Engineer: The target is a carrier domain-containing protein from Brevibacillus: MGTTNSADYGLVIKNDLAEIIKSHYGQEVDPASISNDLDIIKQYNLDSIVIMELLVTIEKRFDIQIEDDELSSELVRTIHTVVTYIQSKKR

The starting nanobody, numbered sequentially, is: QVQLQESGGGLVQAGGSLRLSCAASGTTSILDAMGWYRQAPGKERELVAGINSARYAKYADSVKSRFTISRDNAKNTVYLQMNSLKPEDTAVYYCAALLEGPELYMYWGQGTQVTVSS

Structure prediction before any mutation:
């Protein structure tokens, strides 16, 4: 089920990220502790498999397609940049 | 431009085996993460197995001990050995790859059908 506004997008992504981190690393992360401006790649030492899973999860969750020329490490670096990107694809 | 080509799908009886291959072309760089996703009719796409360039592998719980992912970094090719196949494994299997560098590039194959008859 999708969300309809940016506040909902951020919370959904934080929940998804926490589940991915638990599944791949076995680490419990409180989604509420994830600041929108936090560098999540660095904070959680996300490896390329986890980043791939996050991108797939975002596409599925928000029913969007991320184009090859739109992919960068900066796209997924923070919750804020992911939310901003999703909003641009929904307009 | 990187392209992924899957092969090895088909029809097999339950309990049988298949080996999927996915070759990447259009780059001389080693792809970082490579893996397999699958999607059955009416179901969400799910990660089956992933492997990084250091050959660290992760598997979905439903395929652990039955499937093995491996890679040949010199050929930028990933393999999925599927043993003890069940009808529940029936799906389109998609190769995915992530090239990490100054930019993240995510690539998908077109998919290969695996059908497991009971």
């Amino acid at each position: 089920m999708g969300t309809t506004n940016s506040a909902d997008y951020g919370l959904v992504i934080k929940n998804d990220l926490a589940e991915i981190i638990k599944s791949h690393y076995g680490q419990e992360v409180d989604p509420a502790s994830i600041s929108n401006d936090l560098d999540i790649i660095k904070q959680y030492n996300l490896d390329s498999i986890v980043i791939m899973e996050l991108l797939v999860t975002i596409e599925k969750r928000f029913d969007i397609q991320i184009e090859d020329d739109e992919l960068s490490s900066e796209l997924v670096r923070t919750i804020h940049t992911v939310v901003t990107y999703i909003q641009s694809k929904k307009r | 431009q990187v392209q992924l080509q899957e092969s090895g799908g088909g029809l097999v009886q339950a309990g049988g085996s298949l080996r999927l291959s996915c070759a990447a072309s259009g780059t001389t760089s080693i792809l970082d993460a490579m893996g397999w996703y699958r999607q059955a009719p009416g179901k969400e796409r799910e990660l089956v197995a992933g492997i990084n360039s250091a050959r660290y592998a992760k598997y979905a719980d439903s395929v652990k001990s039955r499937f093995t992912i491996s890679r040949d970094n010199a050929k930028n090719t990933v393999y999925l050995q599927m043993n003890s196949l069940k009808p529940e494994d029936t799906a389109v299997y998609y190769c995915a790859a992530l090239l990490e560098g100054p930019e993240l590039y995510m690539y998908w194959g077109q998919g290969t059908q695996v059908t497991v008859s009971s």

Analyst: Structures and binding effects here are all computed predictions, not measurements.

Engineer: Following Pro102Asp in CDR3, how does the binder compare with its parent, the starting sequence?

Analyst: It is predicted to bind worse. Pro102 only grazes the target's Ser73, and with aspartate no reliable pose emerges. Losing proline's rigidity or adding charge near an acidic surface could matter, but the contacts don't say. The parent stays.

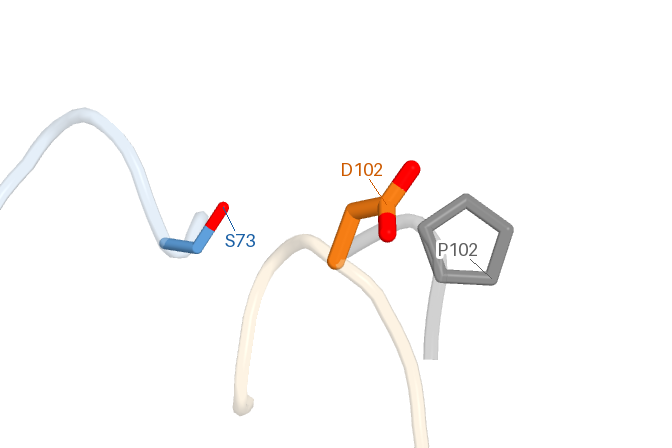
Pro102Asp overlaid on the parent's pose near target Ser73, with the old side chain gray, the new one orange and target residues blue. Throughout, dashed lines are the polar contacts of just the one model drawn; the text goes by what most predictions agree on, which may be fewer bonds.

Engineer: Is binding impaired by Ile51Leu in CDR2?

Analyst: Yes, it is predicted to be, so we keep isoleucine. It hardly reaches the target's Ile49, yet the leucine design has no dependable pose. So faint a contact doesn't explain the loss.

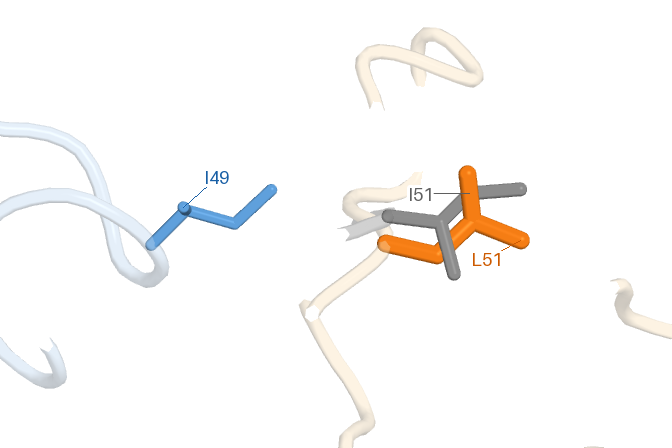
Ile51Leu beside target Ile49.

Engineer: Is Leu98Asn in CDR3 an improvement or a regression?

Analyst: A predicted regression, and the parent stands. Leu98 rests against the target's Ser48 and Ile51, while asparagine leaves the pose uncertain. A polar amide probably suits this largely nonpolar helix face poorly.

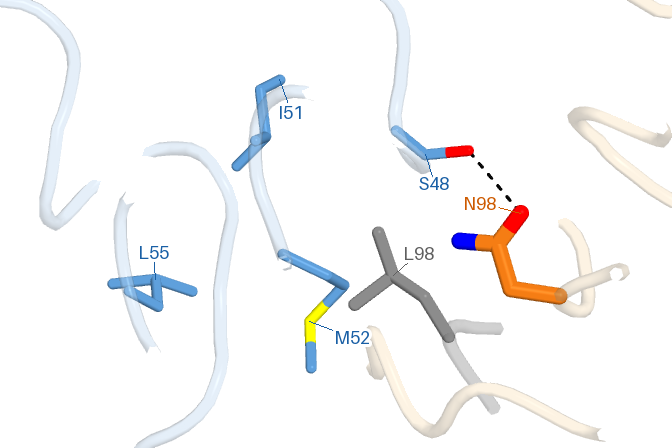
Leu98Asn with target Ser48, Ile51, Met52 and Leu55.

Engineer: Does Met106Leu, also in CDR3, gain or lose affinity?

Analyst: It gains a great deal of predicted affinity and becomes the parent. Methionine lies against the target's Met52 and Leu55, whereas leucine sits on Leu55 and Val56. Both are hydrophobic, so the branched, less flexible leucine probably fits this stretch of helix more snugly.

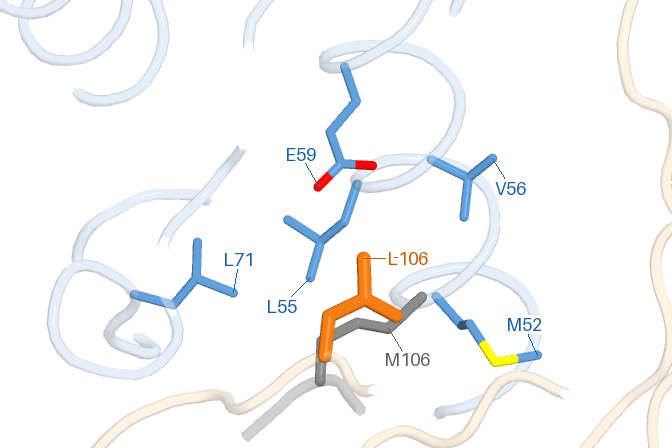
Met106Leu with target Met52, Leu55, Val56, Glu59 and Leu71.

Engineer: How does the binder compare after Tyr107Asn, next door?

Analyst: Modelled binding is worse, so tyrosine stays. Its light touch on the target's Asp68 gives way to no lasting contact. Elsewhere, binder Asp32 gains a hydrogen bond to target Ser48, and binder Lys58 loses one to the target's His24 backbone. These shifts offer no clear cause.

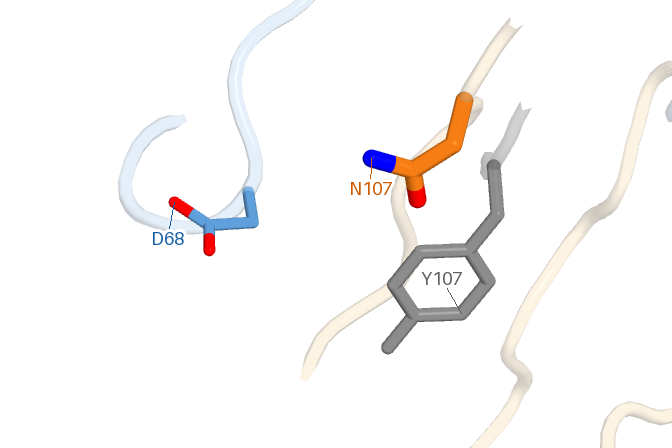
Tyr107Asn near target Asp68.

Engineer: Does Glu103His in CDR3 impair binding?

Analyst: Not at all; predicted binding is enhanced, and this is the new parent. Both side chains lean on the target's Ser72. Binder Lys58 loses its His24 hydrogen bond here too, and binder Leu104 leaves Ser72 and Ser73, so contacts don't explain the gain. Removing a negative charge near the target's acidic loop, Glu67 to Asp69, may help.

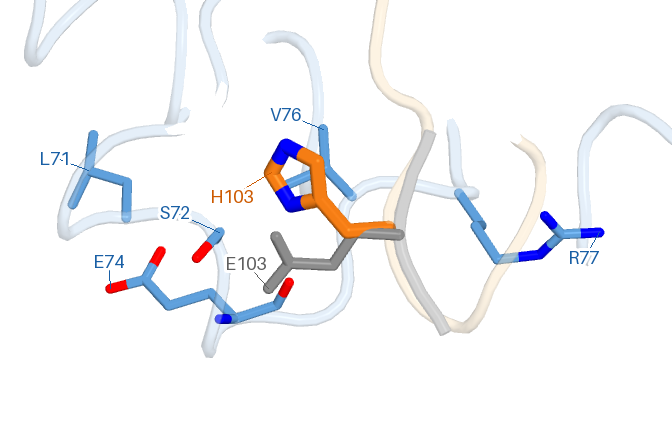
Glu103His, with the old binder overlaid on the new pose, near target Leu71, Ser72, Glu74, Val76 and Arg77.

Engineer: Are Glu100Leu, Pro102Asp and Tyr105Ser together, all in CDR3, an improvement or a regression?

Analyst: Neither; the design is predicted to perform on par, and the parent is retained. Leu100 gives up glutamate's hydrogen bond to target Ser48 and only brushes Ser48 and Ile51. Position 102 moves its faint contact from Leu75 and Arg77 to Ser72 and Ser73, and Ser105 loosens tyrosine's hold on Asp68. The binder's Asp32 backbone bonds to Ser48, while His103 leaves Ser72. Gains and losses may cancel.

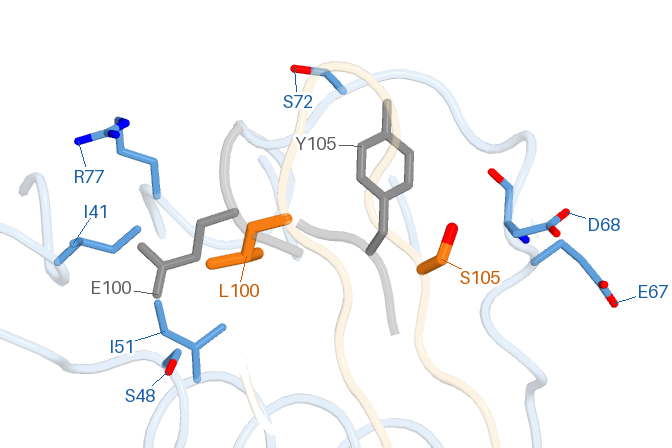
Tyr105Ser and Glu100Leu with target residues including Ser48, Ile51 and Asp68.

Engineer: Does Gly35Lys in CDR1 gain or lose affinity?

Analyst: It loses heavily in the prediction, so glycine remains. Gly35 just reaches the target's Met52, and lysine yields no credible pose. There is probably no room for a long, charged side chain against that helix.

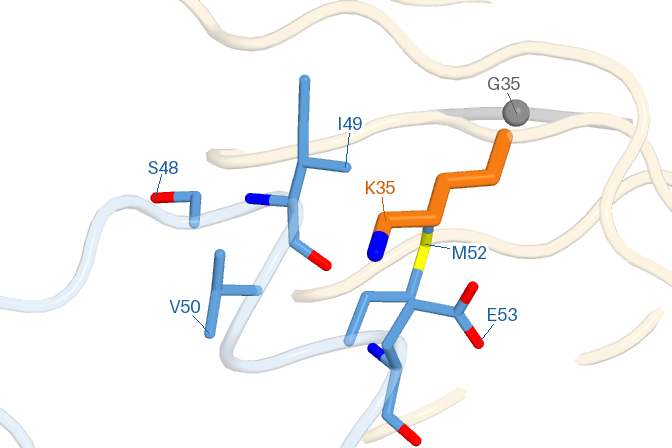
Gly35Lys overlaid on the parent's pose near target Ser48, Ile49, Val50, Met52 and Glu53.

Engineer: Following Leu106Phe, how does the binder compare?

Analyst: It is predicted to bind far worse, and leucine is kept. Leucine contacts the target's Leu55, Val56 and Glu59; phenylalanine shifts to Met52, Leu55 and Leu71. Binder Asp32 and Leu104 pick up contacts, but the Glu44 salt bridge to target Lys60 goes, as do Glu100's bond to Ser48 and His103's contact with Ser72. The ring seems to displace the binder, suggesting that shape matters as well as hydrophobicity.

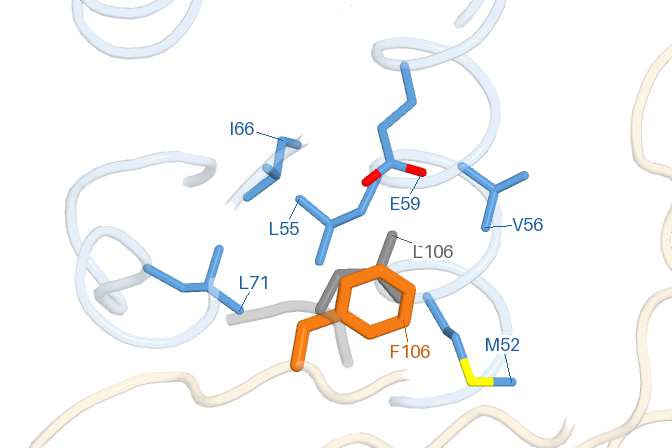
Leu106Phe with target Met52, Leu55, Val56, Glu59, Ile66 and Leu71.

Engineer: Is binding impaired by Asp32Tyr in CDR1?

Analyst: Yes, computed binding weakens, so the parent holds. Aspartate scarcely meets the target's Ser48, while tyrosine presses against it and hydrogen bonds through its own backbone. However, binder Leu98 and Glu100 both lose their contacts with that serine. The larger residue may crowd out its neighbors.

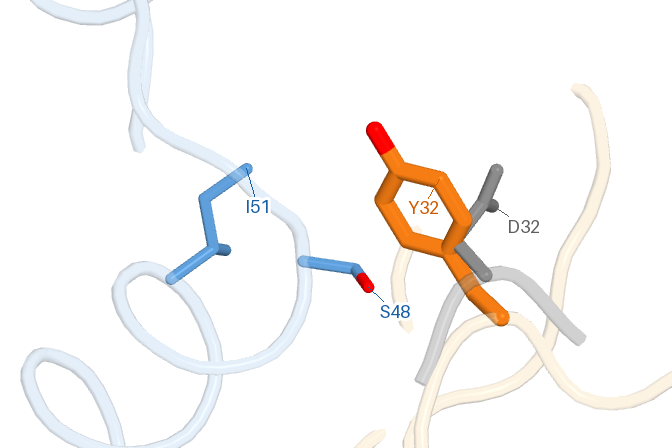
Asp32Tyr with target Ser48 and Ile51.

Engineer: Is the CDR3 combination of Pro102Phe, Tyr105Asn and Tyr107Ile an improvement or a regression?

Analyst: A large predicted regression, and none of it carries forward. Phe102 only skims the target's Ser72. Asn105 keeps tyrosine's contact with Asp68, but Ile107 does not. Binder Asp32 gains a hold on Ser48 and Leu104 on Leu71, while Glu100 and His103 lose theirs on Ser48 and Ser72. No single substitution can be blamed.

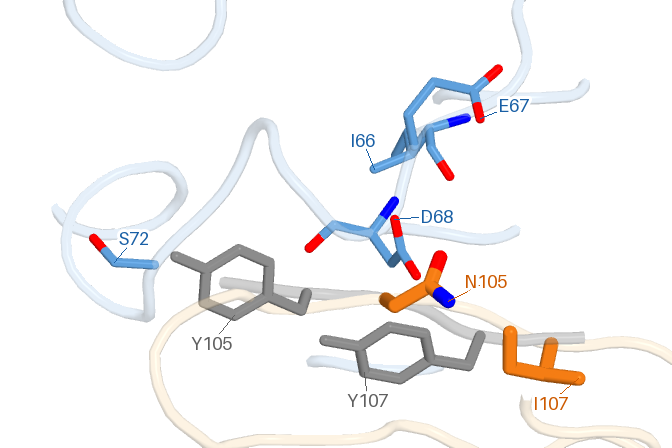
Tyr105Asn and Tyr107Ile with target Ile66, Glu67, Asp68 and Ser72.

Engineer: Does Gly101Gln in CDR3 gain or lose affinity?

Analyst: Neither; predicted affinity is conserved, and we stay with the parent. Glycine is barely within reach of the target's Arg77, glutamine finds no stable partner, and binder His103 slips off Ser72. The added side chain appears to contribute little.

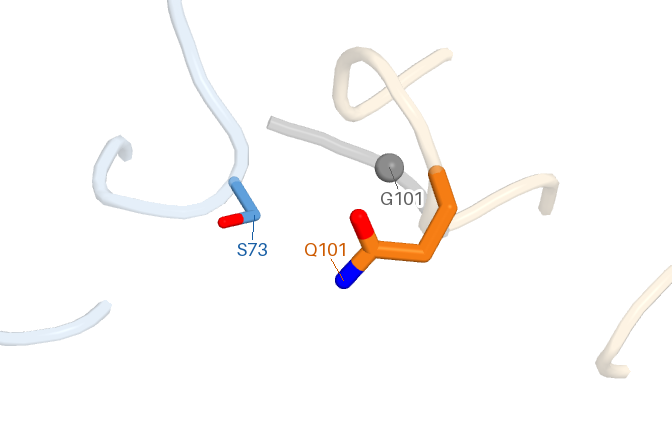
Gly101Gln, with the old binder overlaid on the new pose, near target Ser73.

Engineer: How does the binder compare with Asn52Arg in CDR2 plus Pro102Leu and Leu106Tyr in CDR3?

Analyst: It is expected to bind far worse, leaving the parent unchanged. In the parent, Asn52 rests on the target's Ile49, Pro102 grazes Leu75 and Arg77, and Leu106 covers Leu55, Val56 and Glu59. The new design has no trustworthy pose. A ring at 106 echoes the phenylalanine result, but the other substitutions could also be responsible.

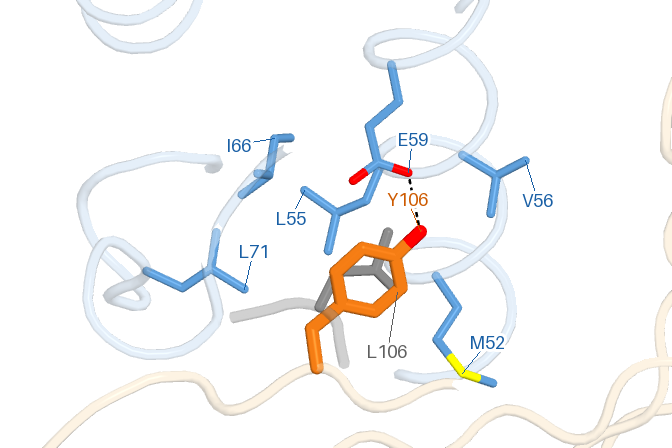
Leu106Tyr with target Met52, Leu55, Val56, Glu59, Ile66 and Leu71.

Engineer: Do Glu100Leu, Tyr105Ser and Tyr107Asn together impair binding?

Analyst: No, they enhance it in the prediction, making this the parent. Leu100 trades glutamate's hydrogen bond with target Ser48 for nonpolar packing on Ile51. Ser105 and Asn107 touch Asp68 more lightly than the tyrosines do. The binder's Gly101 backbone now hydrogen bonds to Ser73, and its Asp32 backbone to Ser48, although Leu47, Leu98 and His103 lose contact with Glu53, Ser48 and Ser72, respectively.

Smaller side chains may let CDR3 settle differently. Credit belongs to the combination: Tyr107Asn alone is unfavorable in an earlier parent, and the other two only break even alongside Pro102Asp.

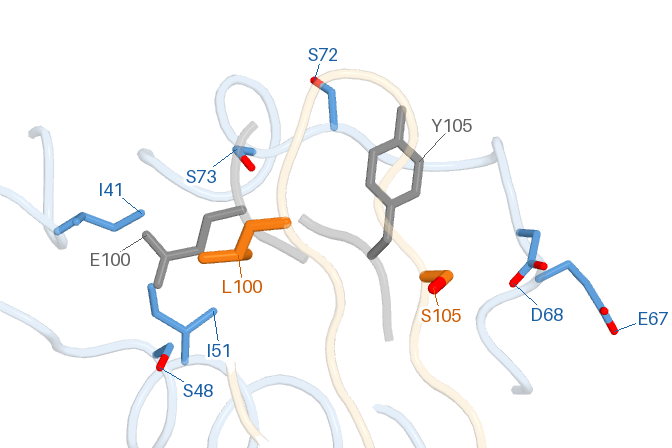
Glu100Leu and Tyr105Ser with target residues including Ser48, Ile51, Asp68 and Ser73.

Engineer: Is Leu104Asn in CDR3 an improvement or a regression?

Analyst: A regression in predicted binding, so leucine stays. In this parent it nestles among the target's Leu55, Leu71, Ser72 and Val76, and bonds backbone to backbone with Leu71. Asparagine holds only Leu71, through packing and a hydrogen bond. Binder Leu100 gains contact with Ser72, but Gly101 loses its bonds to Ser73 and His103 its bond to Asp69. Leucine probably anchors the loop in this hydrophobic patch.

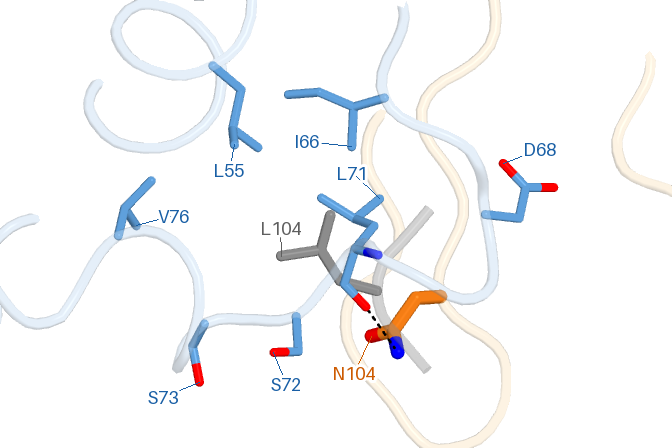
Leu104Asn with target residues including Leu55, Leu71, Ser72 and Val76.

Engineer: Does combining Ile51Val, Leu98Val and His103Glu gain or lose affinity?

Analyst: It loses predicted affinity, and the parent is kept. The binder's Val51, like isoleucine, hardly meets target Ile49. Val98 contacts the target's Met52 and Leu55 instead of Ile51 and Met52. Glu103 loses histidine's hydrogen bond to Asp69 and brings its negative charge close to Asp68. Binder Leu104 gains a backbone bond with Asp68, but Gly101 loses its bonds to Ser73. Repulsion would fit the earlier result at 103, though it isn't isolated here.

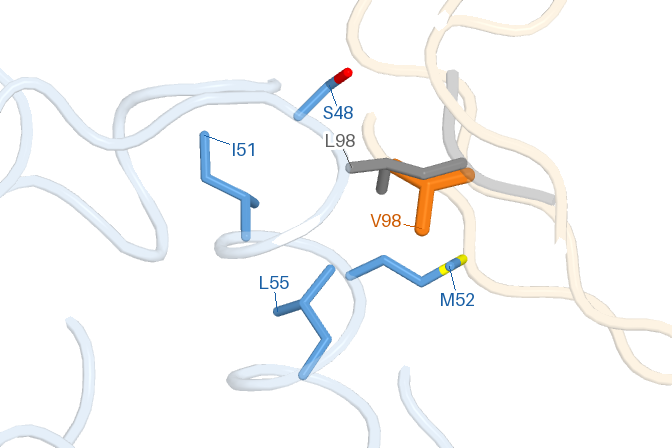
Leu98Val with target Ser48, Ile51, Met52 and Leu55.

Engineer: Which design is best overall?

Analyst: The one carrying Glu100Leu, Glu103His, Tyr105Ser, Met106Leu and Tyr107Asn, which has a confidently modelled interface and is predicted to bind far better than the start: QVQLQESGGGLVQAGGSLRLSCAASGTTSILDAMGWYRQAPGKERELVAGINSARYAKYADSVKSRFTISRDNAKNTVYLQMNSLKPEDTAVYYCAALLLGPHLSLNWGQGTQVTVSS

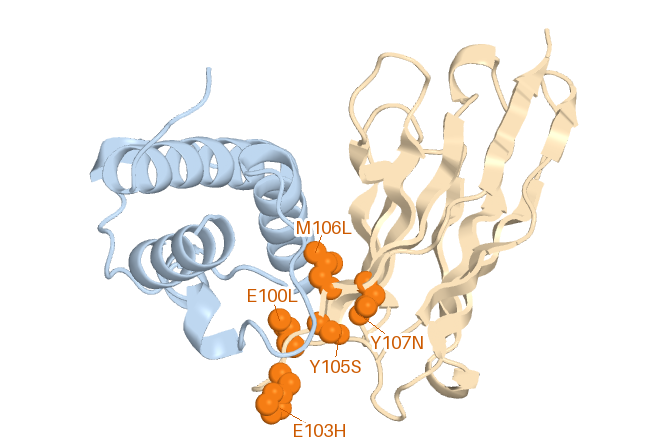
The whole final complex, with the target pale blue, the binder pale orange and side chains that differ from the start as orange spheres.

Engineer: What does this target want from a binder?

Analyst: The predictions favor aliphatic side chains in CDR3: Leu106 on the target's Leu55 and Val56, Leu104 among Leu55, Leu71 and Val76, and Leu98 on Ile51 and Met52. Leu100 joins them on Ile51, supported only in combination with Ser105 and Asn107. Near the acidic loop, they favor histidine at 103, bonding to Asp69, with the Gly101 backbone holding Ser73.

Binder Ala33, Tyr37, Glu44, Asn52, Lys58 and Trp108 complete the modelled interface, including a salt bridge from Lys58 to target Asp47, though none is varied alone.

The predictions disfavor an aromatic ring at 106, asparagine at 98 or 104, glutamate at 103, and bulky replacements for Gly35 or Asp32. They also caution against casually replacing the binder's Ile51 or Pro102, despite their faint contacts.